The target is a phospholipase from Streptosporangiales. The site is a patch of strands and neighbouring loops, and the binder is a nanobody.

Target sequence: MTEPATDASGPGTVVMELGPDVGALVLYTPADLDGAEIEISNDDHPGGQRTHSRVRPRHLPGATSYAAVYPGLPAGRYTIWRDRGTPAATVAVAGGRVTSCRWPE

Starting binder: QVQLVESGGGLVQAGGSLRLSCAASRYLRSTDVIAWFRRAPGKEREFVAAIRISGGRTYYADSVKGRFTISRDHAKNTVSLQMNSLRPEDTAVYYCAISEEGPGVFYEAFYDYWGQGTRVTVSA

Co-folded model of the target and the binder:
Amino acid sequence: MTEPATDASGPGTVVMELGPDVGALVLYTPADLDGAEIEISNDDHPGGQRTHSRVRPRHLPGATSYAAVYPGLPAGRYTIWRDRGTPAATVAVAGGRVTSCRWPE
Amino acid sequence: QVQLVESGGGLVQAGGSLRLSCAASRYLRSTDVIAWFRRAPGKEREFVAAIRISGGRTYYADSVKGRFTISRDHAKNTVSLQMNSLRPEDTAVYYCAISEEGPGVFYEAFYDYWGQGTRVTVSA
């Protein structure tokens, strides 16, 4: 356990610098999933804790899209879950990259 | 919902300076990160600078370090980008963006709300 206080000013936003073994996933969804919590799991640890993210609107100039963002993922293959027991898709997350995919219909 | 409005763009000669401002429709929270991105003609949008509201930590793209300064004006609830020693390569539409309670610093995918942009043109 290391205690050099790198962010001693209070609760901080996680600063994501993607390393060789850490990536991120952006899961684009239809608008009707706005606000939904979508879980993913690492296929190398299928019984482990699932990671979840809430679908939020992204209000870019001239366009609105909807996405769940999963920062700081160990590189690997992930299952995106429709519900607790129903897989919707799989996706590979590469280290040092932001991977995008689209919610399956 | 957060609305962001950029201002301060314009035409300037190389070597000149401009100051961009970003106004938010709500008071900025300690968990917010505000960033500037830019899109030059024919290019992809790229990160320019960001500031973490808590603690005021700043981040810069390598191409602008030493020339651009991002800062917050607490009284006006704005974030500014002071752009000095401007080059023609800095010509772009500059966008302000906010990441609420998220990890967003360098990657546009982590930002929730965006302004409409302000154009900066740097003539040779």

All structures and binding outcomes here are computed predictions, not observations. Numbering runs sequentially along each chain, without an antibody scheme. Each trial changes the incumbent, the best binder so far, and only improvements carry forward.

## Trial 1

Q: Up, down or flat: how do R52L, G102T and Y107M affect predicted binding?

A: Down. In the incumbent, CDR3's Tyr107 rests against target Leu18 and Val98, while binder Arg52 and Gly102 only graze the surface. The variant cannot be placed reliably, so the cause is unclear.

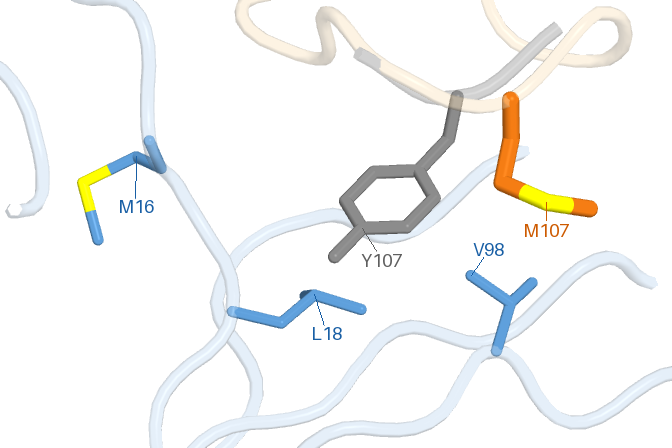
Y107M near target Met16, Leu18 and Val98, with the old side chain gray, the new one orange and target residues blue. Each close-up shows one of several predicted models, with close polar atoms joined by dashes; some don't hold up in repeat predictions, and the text doesn't count them.

## Trial 2

Q: How would binding shift with G104D, F106L and A109Y in CDR3?

A: It is predicted to weaken. Beforehand, binder Phe106 lies against target Glu17, and binder Gly104 and Ala109 make marginal contact. Enlarging those small residues might crowd the interface, but the new pose is too uncertain to tell.

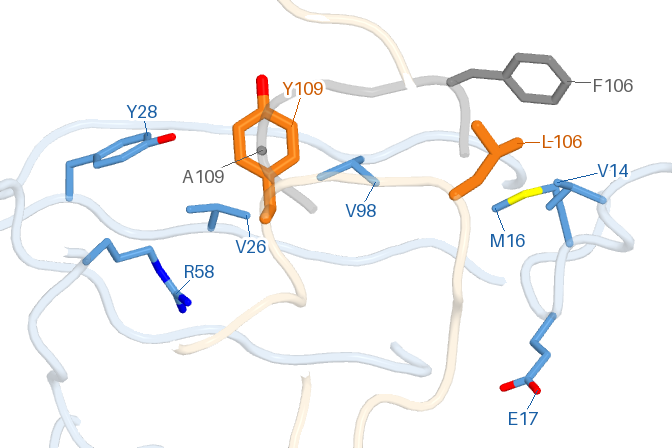
A109Y and F106L among target Glu17, Val26, Tyr28 and Arg58.

## Trial 3

Q: Are S54D, G55I and F106S together neutral for binding?

A: Yes, about neutral in the prediction. The incumbent's CDR2 residues Ser54 and Gly55 have little or no contact. Removing the ring beside target Glu17 seems tolerated in this combination, though no dependable pose shows why.

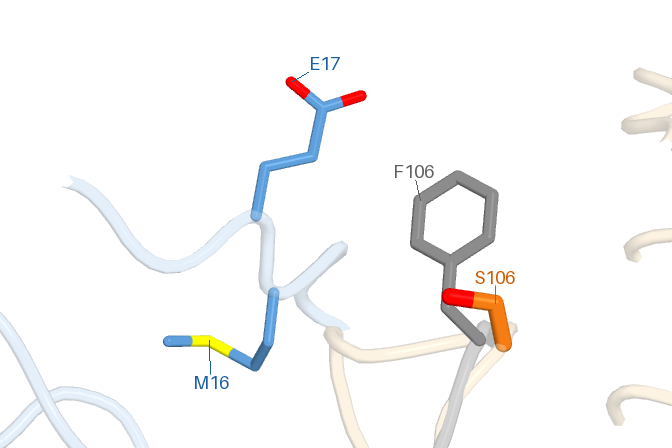
F106S near target Met16 and Glu17, with the variant laid onto the earlier pose.

## Trial 4

Q: Does Y113M outperform the incumbent at binding?

A: Yes, it is predicted to, and it is kept. Both side chains at this CDR3 position lean on target His59, which now also gains contact and a hydrogen bond from binder Gln1. Flexible methionine may leave room for that approach.

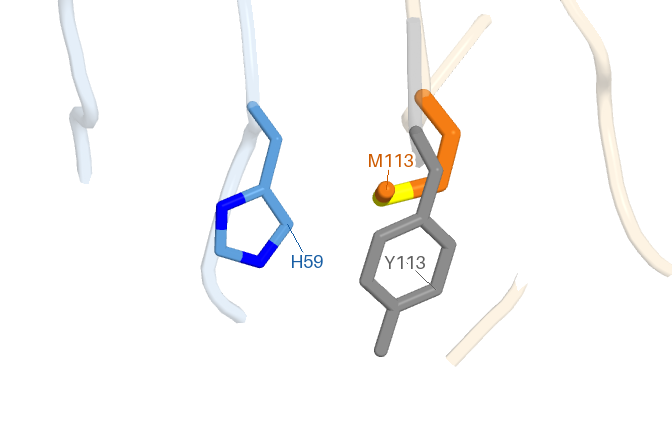
Y113M beside target His59.

## Trial 5

Q: Up, down or flat: where do V33A and Y107H take predicted binding?

A: Up, and both carry forward. Binder residue 107 trades target Leu18 for Val26 while keeping Val98; CDR1's residue 33 stays out of contact. The pose shifts, bringing binder Phe47 onto target Val15 and giving target Glu17 a salt bridge from binder Arg52 and a hydrogen bond from binder Tyr59. These gains may outweigh the bonds lost between target His59 and binder Gln1 and Asp112.

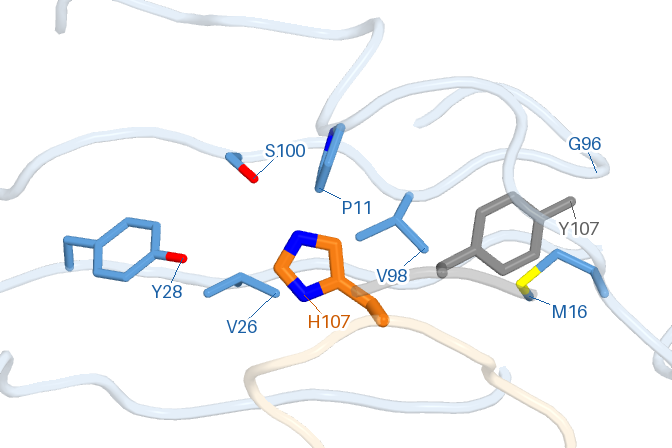
Y107H among target Val26, Tyr28 and Val98.

## Trial 6

Q: How would binding shift if the binder took on R57H, Y59F and V105W?

A: It is expected to weaken greatly. Binder Phe59 lacks the hydroxyl that bonded to target Glu17, and bulky Trp105 keeps target Met16 but loses Ala24 and Pro71. The binder moves, and its Arg52 salt bridge and Gly104 backbone bond to target Glu17 break too, plausibly compounding the damage.

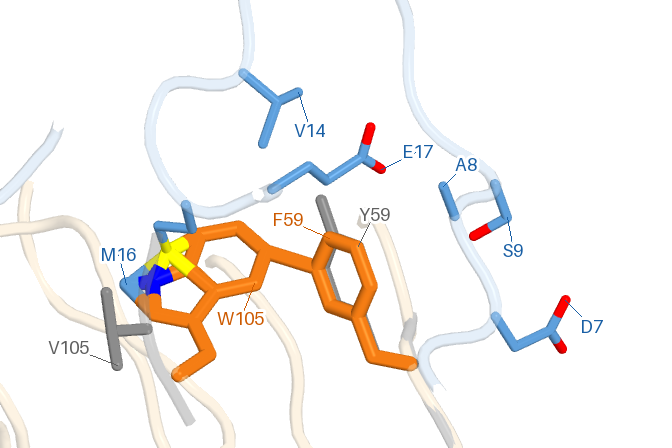
V105W and Y59F near target Ala8, Met16 and Glu17, with the old binder laid onto the new pose.

## Trial 7

Q: Is the pairing of Y59V and V105I neutral for binding?

A: No, it is modelled as detrimental. Binder Val59 meets target Met16 instead of Val15 and Glu17, while binder Ile105 moves to target Leu18. The pose shifts, again breaking the bonds around target Glu17, which greasy contacts seem unable to replace.

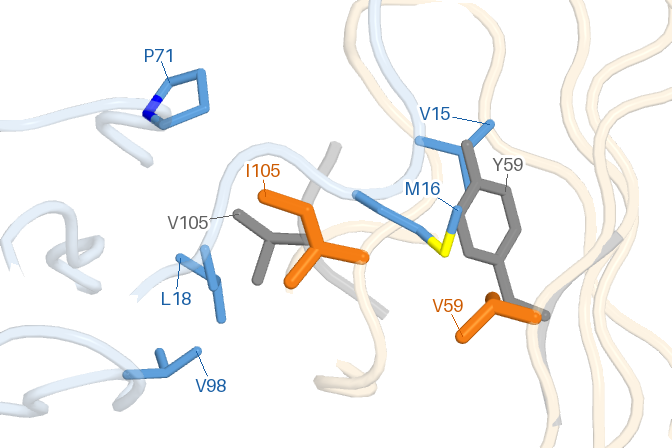
V105I and Y59V near target Val15, Met16 and Leu18, with the old binder laid onto the new pose.

## Trial 8

Q: Does a variant with Y59T and F110Y outperform the incumbent?

A: No, its predicted binding is far weaker. The short binder Thr59 loses contact, and the bonds to target Glu17 go as the pose shifts. Binder Phe110 nestles among target Ala24, Val26, Val69, Tyr70 and Pro71, whereas tyrosine keeps only Val69. A hydroxyl may suit this hydrophobic patch poorly, but neither change is isolated.

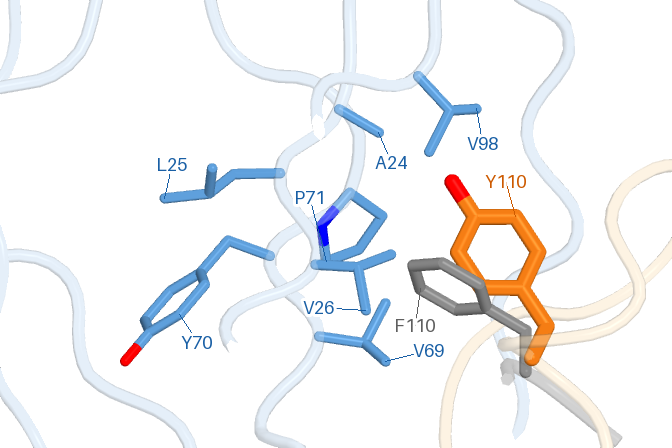
F110Y near target Ala24, Val26, Val69 and Pro71.

## Trial 9

Q: Up, down or flat: how does I53W affect computed binding?

A: Down. Neither isoleucine nor tryptophan at this CDR2 position makes lasting contact with the target, so the contacts do not explain the loss.

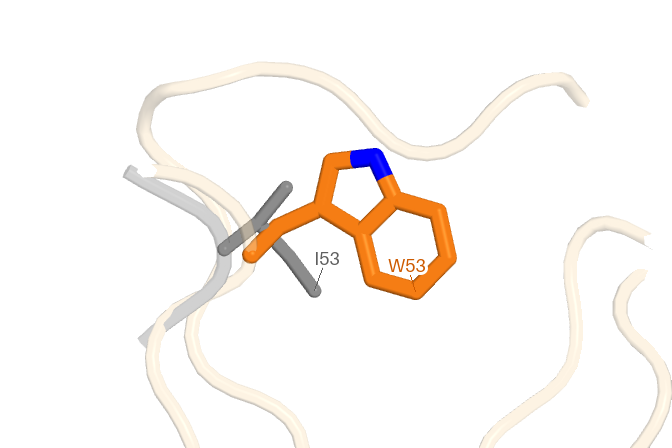
I53W with the old binder laid onto the new pose and no target residue close enough to draw.

## Trial 10

Q: How would binding respond to I34V, R52H and I53W?

A: It is predicted to weaken sharply. Binder His52, shorter than arginine and mostly uncharged, loses the salt bridge to target Glu17. Binder Phe47, Gly104 and Val105 also lose contacts. The missing bridge is a likely contributor, though binder residues 34 and 53 could act from outside the interface.

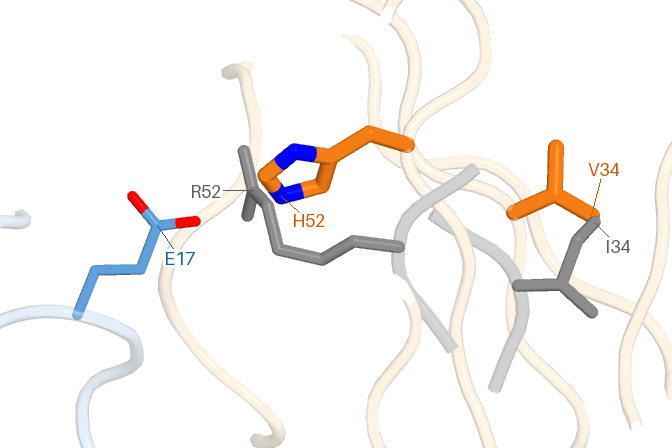
R52H and I34V with target Glu17.

## Trial 11

Q: Are S54G, P103S and Y111F neutral as far as binding goes?

A: No, they are predicted to be beneficial, and all are kept. CDR3's Ser103 settles against target Pro71, which proline only brushed, perhaps because the loop is freer. Binder residues 54 and 111 remain out of contact, and binder Asp112 loses a salt bridge to target Arg58. No single change can take the credit.

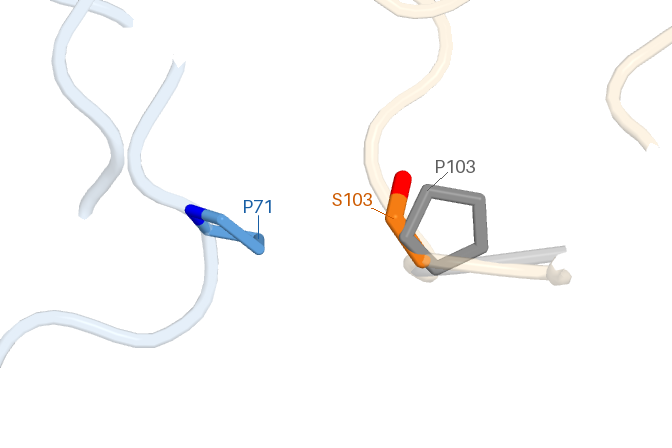
P103S beside target Pro71.

## Trial 12

Q: Do I53W, S99D and M113Y together outperform the incumbent?

A: Yes, modelled binding improves, and this becomes the incumbent. None of these positions holds steady contact before or after, so the gain is unexplained. I53W hurt alone and M113Y undoes an earlier gain, suggesting that a change's effect depends on its surroundings.

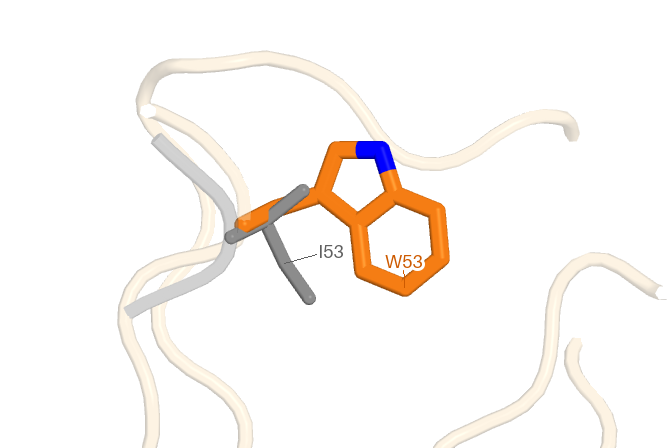
I53W, with no target residue near enough to draw.

## Trial 13

Q: Up, down or flat: what do R52Y and H107L do to predicted binding?

A: Down, by a lot. Uncharged binder Tyr52 cannot form the salt bridge to target Glu17. Binder His107 touches target Val14 and Val98, while leucine retains only Val98, and binder Val105 and Phe110 both slip off target Ala24. Either change could be responsible.

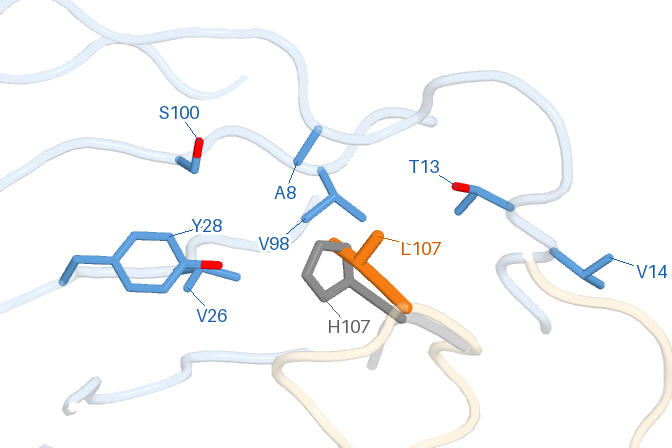
H107L among target Val14, Val26 and Val98.

## Trial 14

Q: How would binding shift with Y59F, G104N and A109V?

A: It is expected to weaken. Binder residues 59 and 104 still touch target Glu17 but no longer hydrogen-bond to it. Binder Val109 adds contact with target Tyr28 and Arg58, while other CDR3 contacts with target Ala24 and Pro71 disappear. The extra bulk apparently fails to repay these losses.

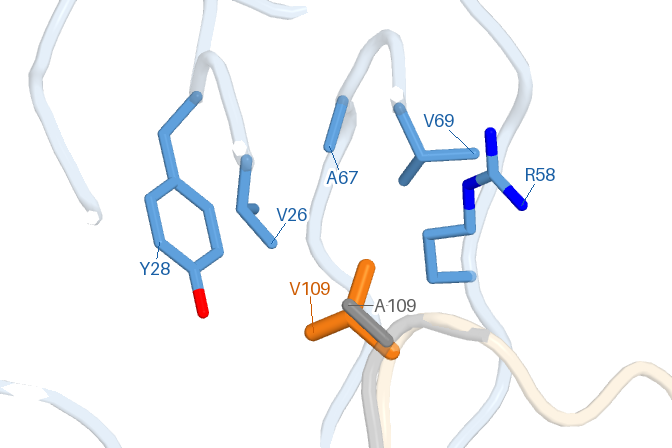
A109V among target Val26, Tyr28 and Arg58.

## Trial 15

Q: Are T31N and S103D a neutral pair for binding?

A: Yes, predicted binding stays about level, so the incumbent stands. CDR1's residue 31 remains off the interface, and binder Asp103 meets target Pro71 as serine does. That contact seems to tolerate a charge.

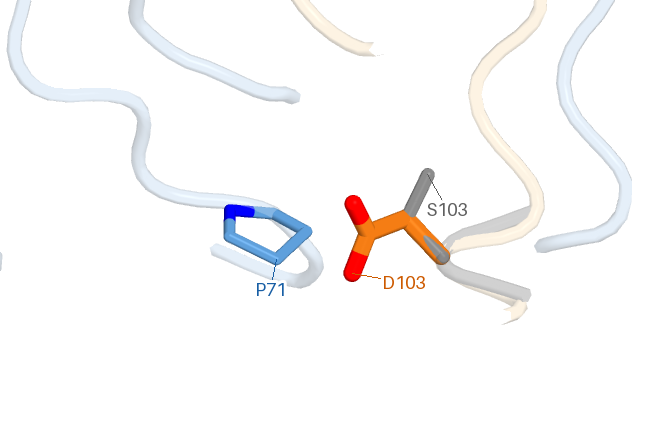
S103D beside target Pro71.

## Trial 16

Q: Does F110L outperform the incumbent at binding?

A: No, it is predicted to underperform. Binder Leu110 keeps target Val69 but gives up Ala24, Val26, Tyr70 and Pro71. Since tyrosine loses the same contacts, this patch appears to favor a broad ring without a polar tip.

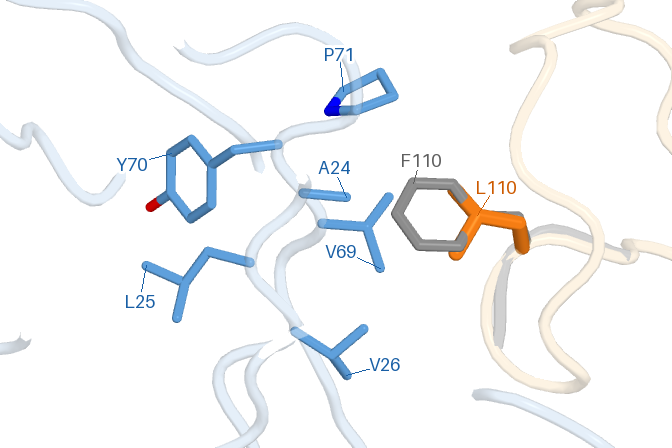
F110L near target Ala24, Val26, Val69, Tyr70 and Pro71.

## Trial 17

Q: Up, down or flat: how do R52V, Y59R and D112W affect modelled binding?

A: Down. Binder residues 52 and 59 let go of target Glu17, although binder Arg57 forms a substitute salt bridge. Binder Trp112 exchanges aspartate's bridge to target Arg56 for contact with target Arg56, Pro57, Arg58 and Val69. The wider coverage seemingly cannot offset the lost polar pairings.

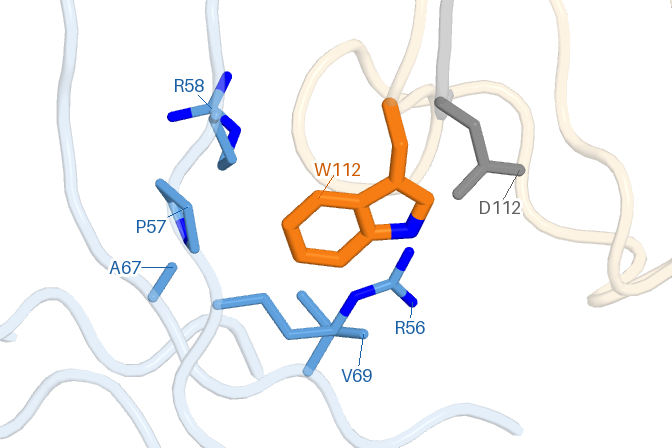
D112W among target Arg56, Pro57, Arg58 and Val69.

## Trial 18

Q: How would binding shift if the binder took on H107L alone?

A: It is predicted to weaken greatly. Leucine keeps target Val98 but swaps Val14 for Thr13, and binder Val105 loses target Ala24 and Pro71. Histidine's compact polar ring may seat CDR3 better than a branched hydrocarbon does. This change could account for much of trial 13's loss.

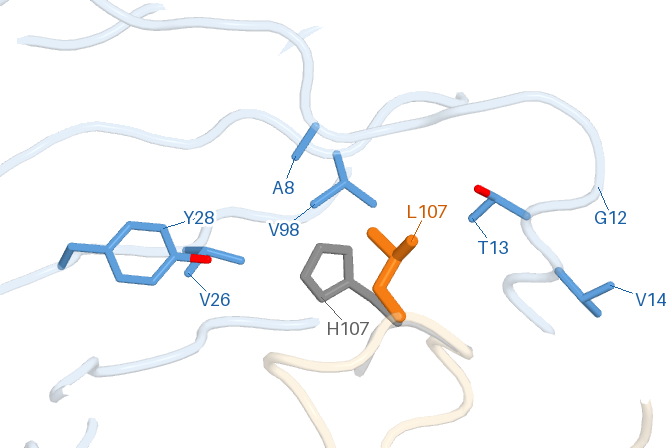
H107L among target Thr13, Val14 and Val98.

## The resulting design

The best design comes from trial 12, with predicted binding far better than the start's. It carries V33A, I53W, S54G, S99D, P103S, Y107H and Y111F.

Final binder: QVQLVESGGGLVQAGGSLRLSCAASRYLRSTDAIAWFRRAPGKEREFVAAIRWGGGRTYYADSVKGRFTISRDHAKNTVSLQMNSLRPEDTAVYYCAIDEEGSGVFHEAFFDYWGQGTRVTVSA

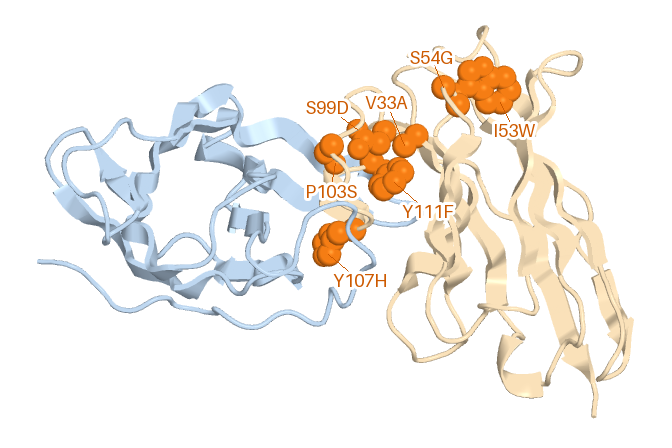
The final complex, with the target pale blue, the binder pale orange and side chains that differ from the start as orange spheres.

## What this target wants

In CDR3, the predictions favor histidine at 107 against target Val14 and Val98, and phenylalanine at 110 across the hydrophobic patch around target Val26 and Val69. Single changes support both choices.

They also favor surrounding target Glu17 with the binder's Arg52 charge, Tyr59 hydroxyl and Gly104 backbone, though that evidence comes from combined changes. Rounding out the modelled interface, the binder's small Val105 meets target Ala24 and Pro71, its acidic Asp112 pairs with target Arg56, and its framework aromatics Phe47, Tyr95 and Trp114 cover target Val15, Leu60 and Pro61 between them.

The predictions argue against leucine at binder positions 107 or 110 and, less directly, against tyrosine at 110, extra bulk at 104, 105 or 109, and trading away the bonds to target Glu17.